Interviewer: What is the target?

Designer: Gar1, a protein of the H/ACA RNA-protein complex, from the Asgard group of archaea. The sequence may cover just one domain.

Interviewer: And the site?

Designer: An exposed strand edge and the neighbouring sheet surface, which a 72-residue minibinder meets with a strand and a helix. All structures and outcomes here are computed, not measured, with each substitution judged by how a model rates the interface.

Interviewer: The target sequence is: MRRLGNVLHVSTRGSLIIRCEKTPPIGGKVVNKKVEPVGKIIDVFGPVNSPYVAIRAKHSDKIKHDKDEDARRAYLESYIGQVMYLYKK

The starting binder is: GELTFLIRSEDLKGKDLRFPVPESVAKRFSDADALRAVVYRVLAAQGSLSERKIERILEDFMEVYEREAESQ

Predicted starting complex, target first:
Amino acid sequence: MRRLGNVLHVSTRGSLIIRCEKTPPIGGKVVNKKVEPVGKIIDVFGPVNSPYVAIRAKHSDKIKHDKDEDARRAYLESYIGQVMYLYKK
Amino acid sequence: GELTFLIRSEDLKGKDLRFPVPESVAKRFSDADALRAVVYRVLAAQGSLSERKIERILEDFMEVYEREAESQ
């Protein structure tokens, strides 16, 4: 697996934002250092040599009710500072 | 000079949008409104994105630049 970078913040829309040195593929599977699933790459943007990457976390689709908004935010924010990896076969 | 920016999104089916941004515009403290305008024009030119999808991508893009300013 390839190291992508650490989670910098959670976007207003609820994506995990990391900074990468190489452009990863859309739909790439993202894992933590224990190879546990985190989510998938949905957007890449910014300077070509140091782009930012947006990751849709697996639980974000399940936490969309108004009563779950604070729980969804806290869950996503628990990733801040964690290192993300691109899972390759 | 200029910096080359990239946008790649599932809403664009992974298509790469590469576009030049003048360094004076790319610097987040000096001209955030100009950067926003450049990125908006590139996204709008695709013709395949709804305004809602354009705003989604643009919001995440500009939020990154705001946060980088705070980390200085």

How do they fit together?

Designer: Binder residues 4 to 10 form backbone hydrogen bonds with the target's I42, V44, G46 and V48. The binder's third helix lies across the target's F45, Y52 and residues 9 to 13. Each variant is compared with the parent, the best design so far.

Interviewer: Take E10→Q on the binder. E10 rests against the target's I42 and forms a salt bridge with the target's R56.

Designer: It ranks about the same. Glutamine loses the bridge but keeps both the contact and the backbone bond with I42, so the charge seems dispensable.

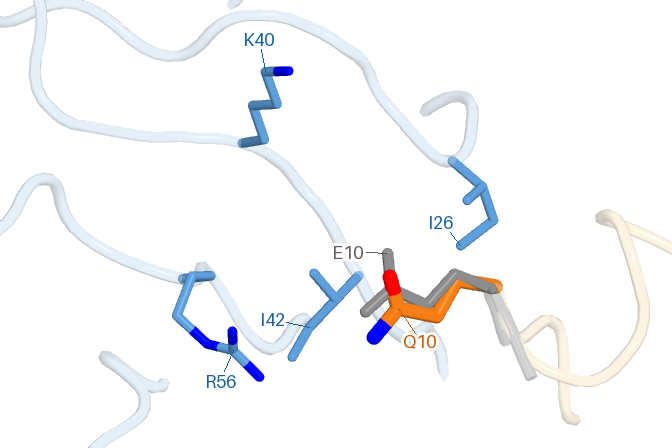
E10→Q near target I42 and R56, with the old side chain gray, the new one orange and target residues blue. The close-ups each come from a single predicted structure, whose polar contacts are dashed; the description keeps to bonds found in a majority of the models.

Interviewer: What about E63→R with E68→D? E63 hydrogen-bonds to the side chain and backbone of the target's T12, while E68 engages its R19 and Y52.

Designer: Predicted affinity decreases sharply. D68 keeps its partners, but R63 loses the T12 backbone bond and contact with the target's S11. Arginine cannot accept hydrogen bonds as glutamate does, which may explain it, though neither substitution is isolated.

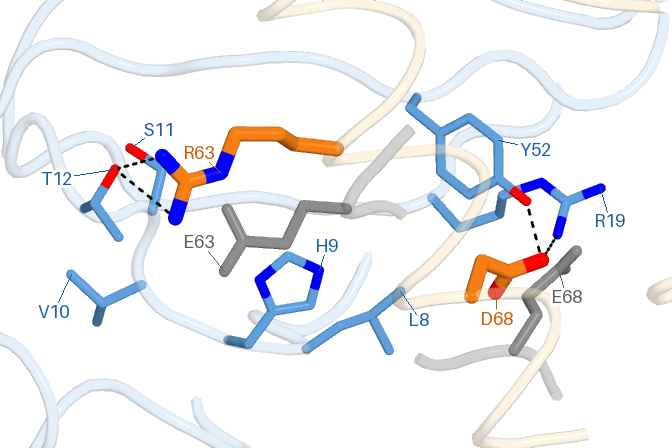
E63→R and E68→D with target S11, T12, R19 and Y52.

Interviewer: And V64→F with Y65→N? V64 sits on the target's F45 and Y52, and Y65 grazes its G46 and P47.

Designer: This variant ranks worse. F64 trades F45 for the target's I17, and N65 makes no lasting contact. The ring may be too bulky here.

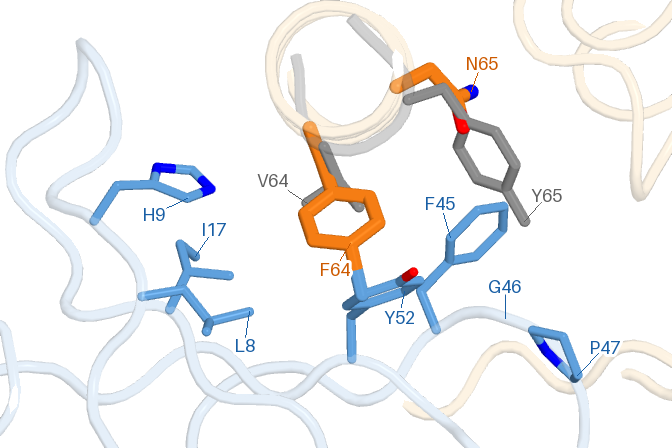
V64→F and Y65→N with target I17, F45 and Y52.

Interviewer: Suppose Y65→G comes with R67→T. R67 lies against the target's H9, near the like-charged R73.

Designer: Predicted affinity decreases. T67 still touches H9, while G65 has no stable partner. Glycine could loosen the helix, or the long arginine could be missed.

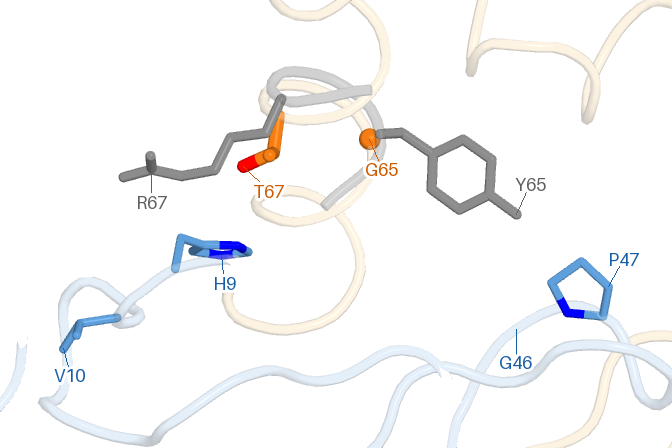
Y65→G and R67→T with target H9, G46 and P47.

Interviewer: How does I7→N fare? I7 only brushes the target's V44 and F45.

Designer: Far worse than the parent. Asparagine brushes the same residues, so its contacts explain little, though the binder's R56 loses its salt bridge to the target's D43. Isoleucine may support the binder's own strand and core.

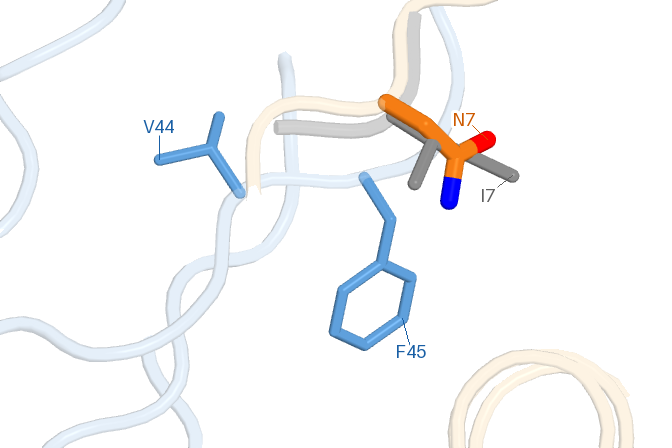
I7→N beside target V44 and F45.

Interviewer: Consider F61→Y with R67→S, where F61 covers the target's F45 and G46, and R67 meets its H9.

Designer: The ranking holds level. Y61 hydrogen-bonds to the target's D43, whose bridge to the binder's R56 disappears, and S67 still reaches H9. Gains and losses may cancel.

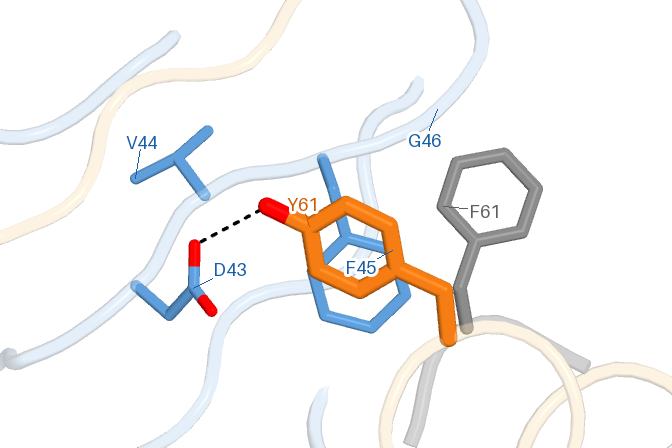
F61→Y with target D43, F45 and G46.

Interviewer: What of F5→R with F61→L? F5 lies over the target's G46 and P47, and F61 over F45 and G46.

Designer: The pair ranks far worse, and the model cannot place the binder reliably. With no trustworthy contacts to read, I can only suspect that a charge suits that nonpolar patch poorly.

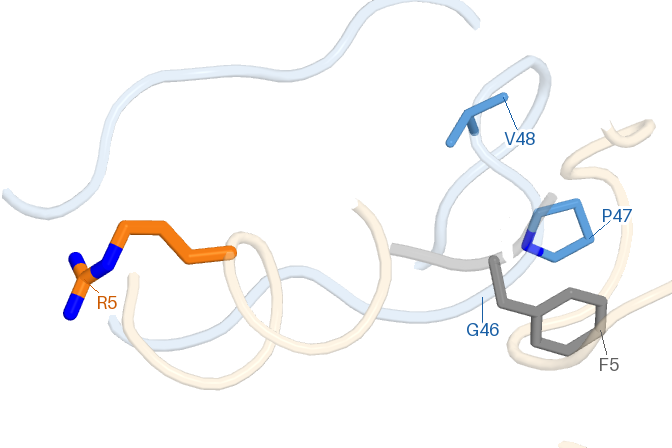
F5→R, laid onto the parent's pose, beside target G46, P47 and V48.

Interviewer: And F61→L alone, replacing that ring on the target's F45 and G46?

Designer: Predicted affinity increases, and this becomes the parent. L61 leaves G46 but stays on F45, where a smaller hydrophobic side chain may fit more easily. That also points to F5→R as the trouble in the previous pair.

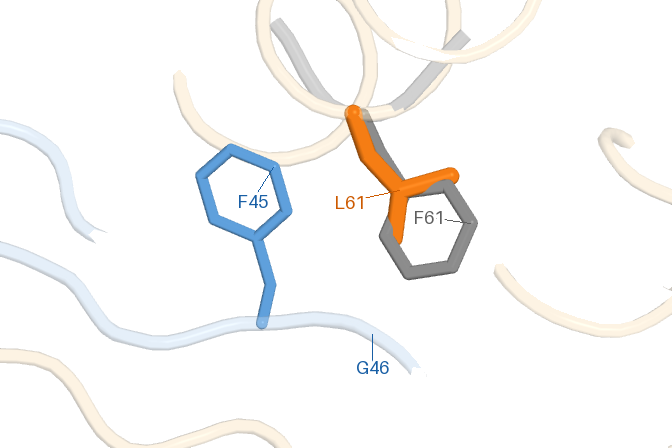
F61→L with target F45 and G46.

Interviewer: Now I7→L with L61→K. I7 skims the target's V44 and F45, and L61 leans on F45.

Designer: There is a large decrease in predicted affinity. Both new residues touch F45, and K61 bridges to the target's D43 while the binder's R56 lets go of it. Burying lysine may be costly, or position 7 may need isoleucine's shape.

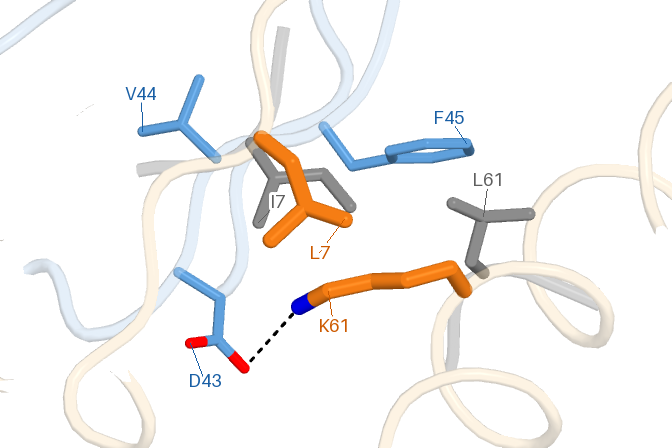
I7→L and L61→K with target D43, V44 and F45.

Interviewer: What does R67→M do, given arginine's place by the target's H9 and R73?

Designer: It ranks worse, despite keeping the H9 contact and removing the like-charge pairing. The contacts don't explain this. A polar residue may be preferable, since serine is tolerated alongside F61→Y.

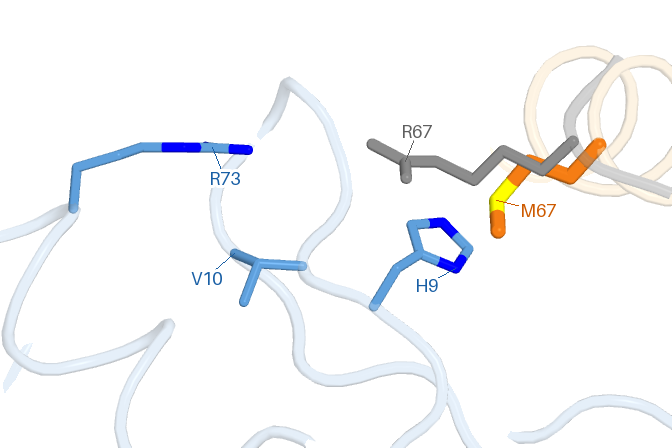
R67→M with target H9, V10 and R73.

Interviewer: Take E68→W. The glutamate has a salt bridge to the target's R19 and a hydrogen bond to its Y52.

Designer: Predicted affinity is essentially unchanged. Tryptophan finds no consistent partner, so those polar links apparently contribute little.

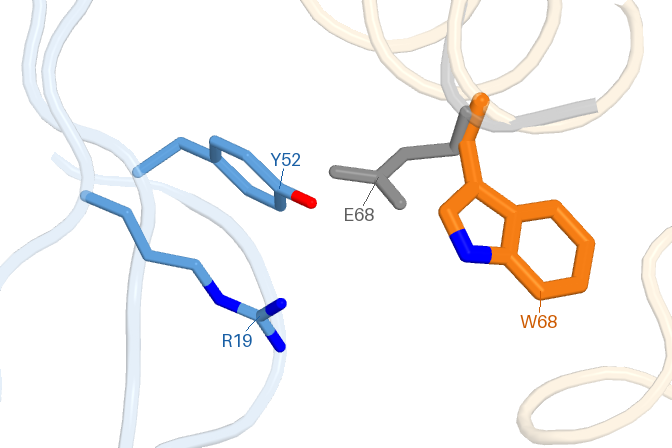
E68→W with target R19 and Y52.

Interviewer: And E63→T, at the residue that touches the target's S11 and bonds to T12?

Designer: That ranks worse. Threonine keeps S11 but loses T12, and the binder's E68 loses its polar links too. As with arginine, the bond to the T12 backbone is gone, suggesting that glutamate's reach and acceptor oxygens matter.

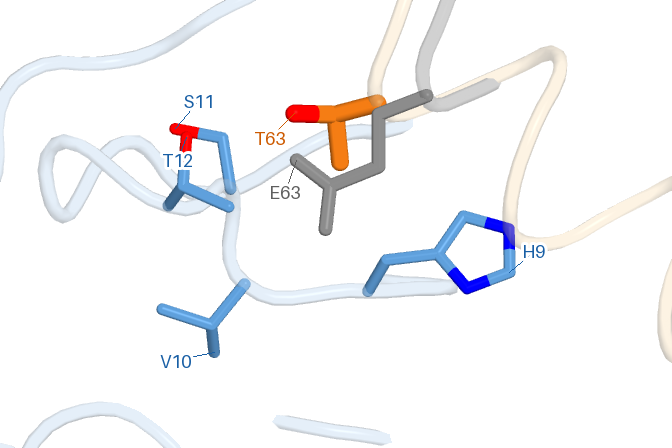
E63→T with target S11 and T12.

Interviewer: How about R18→Y with V64→L? R18 just reaches the target's V48, and V64 rests on F45 and Y52.

Designer: Predicted affinity decreases. Y18 settles against V48, but L64 moves to the target's I17 and A54. Again a larger residue at 64 leaves F45, possibly displacing the helix, though Y18 could share the blame.

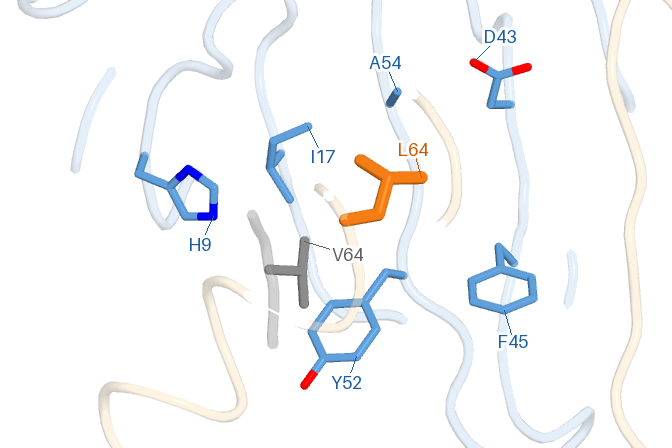
V64→L with target I17, F45, Y52 and A54.

Interviewer: Then T4→I with V64→F? T4 touches and backbone-bonds to the target's V48, while V64 contacts F45 and Y52.

Designer: The variant ranks worse. I4 preserves threonine's contacts, whereas F64 meets the target's H9, I17 and Y52 but misses F45. Crowding at 64 looks plausible, although it always comes with another substitution.

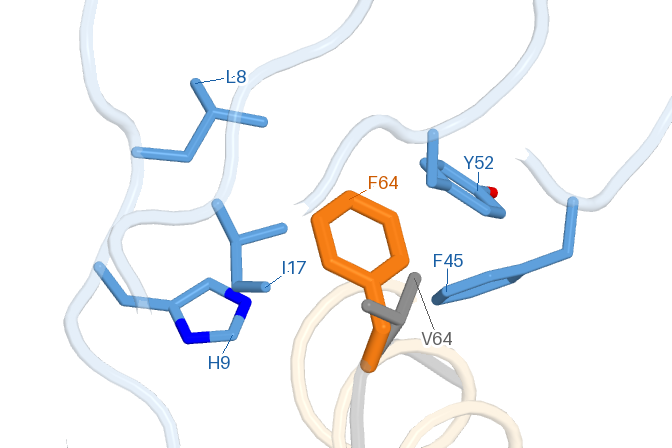
V64→F with target H9, I17, F45 and Y52.

Interviewer: What happens with L6→E and E10→D? L6 lies against the target's T23 and V48, and E10 against its I42 and R56.

Designer: Predicted affinity decreases. E6 hydrogen-bonds to T23 but brings a charge beside the target's V44 and V48. D10 keeps only its backbone bond, losing the side-chain contact with I42 that glutamine preserves. Either could be costly.

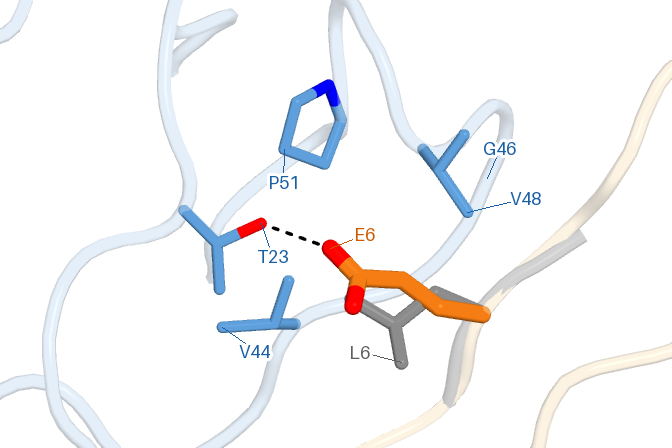
L6→E with target T23, V44 and V48.

Interviewer: Consider S9→K, where serine hydrogen-bonds to the target's D43.

Designer: It ranks level with the parent. K9 forms a salt bridge to D43 as the binder's R56 loses its own, so one partner probably just replaces another.

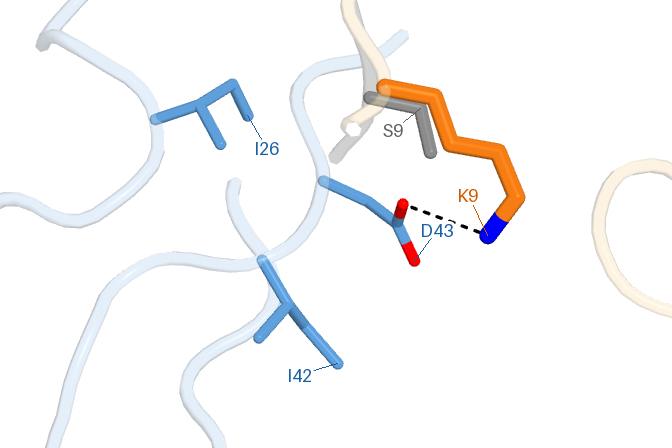
S9→K with target I42 and D43.

Interviewer: And D60→T with V64→T? Both old residues touch the target's F45, with D60 near the like-charged D43 and V64 also on Y52.

Designer: This ranks better, and both substitutions carry forward. T60 keeps F45 without the repulsion. T64, about the size of valine, keeps F45 and Y52 and adds the target's H9, while the binder's R67 bonds to the target's V10 backbone. Charge relief and a close fit may both help, but they can't be separated.

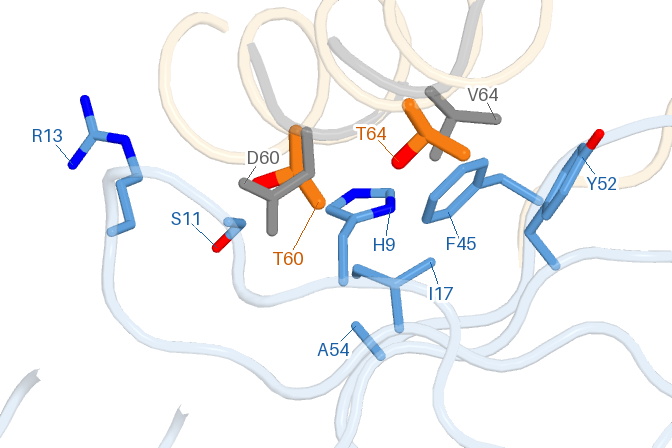
D60→T and V64→T with target H9, F45 and Y52.

Interviewer: Now L6→F with L61→F, replacing leucines on the target's T23 and V48 and on its F45, respectively.

Designer: Predicted affinity decreases. F6 spreads onto the target's V44, P47 and P51, and F61 stays on F45, but R67's new bond is lost. Undoing the favorable leucine at 61 might suffice to explain it, so F6's own effect is uncertain.

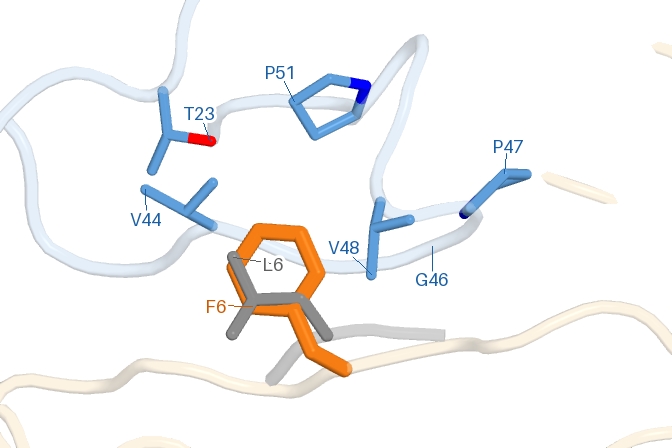
L6→F with target T23, V44, P47, V48 and P51.

Interviewer: What about D16→E with Y65→L? Neither old residue holds a lasting target contact in this parent.

Designer: The pair ranks better and becomes the parent. E16 stays clear of the target, while L65 meets its Y52. The binder's L6 also shifts from the target's T23 to V44. Added hydrophobic contact at Y52 is a plausible cause, though E16 could contribute indirectly.

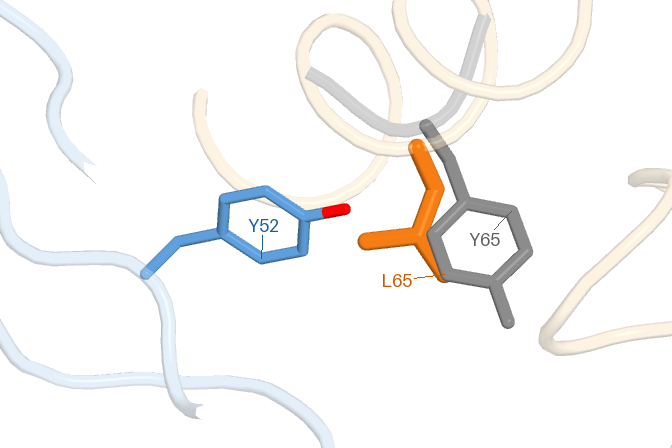
Y65→L beside target Y52.

Interviewer: Which design is best overall?

Designer: That one, carrying D16→E, D60→T, F61→L, V64→T and Y65→L. It ranks far better than the start, with a confidently predicted interface.

Its sequence is: GELTFLIRSEDLKGKELRFPVPESVAKRFSDADALRAVVYRVLAAQGSLSERKIERILETLMETLEREAESQ

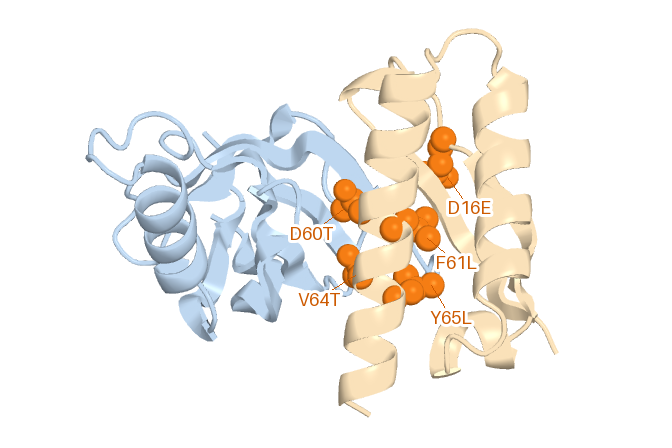
The final complex, with the target pale blue, the binder pale orange and side chains that differ from the start as orange spheres.

Interviewer: So what does this target want from a binder?

Designer: The predictions favor a strand paired along the target's I42 to V48, with hydrophobic residues at binder positions 5 to 7. On the helix, they favor modest, uncharged side chains around the target's F45 and Y52: threonine at 60 and 64, leucine at 61 and 65. Of these, only L61 is shown to help alone. Glutamate at 63 suits the target's T12, and arginine at 67 is preferred to methionine beside its H9.

Binder positions 9, 10 and 68 tolerate some change, and salt bridges there seem to add little. The things to avoid are shortening or reversing the charge of E63, putting a polar residue at 7 and, on the evidence of paired substitutions, placing bulk at 64 or charges at 5, 6 or 61.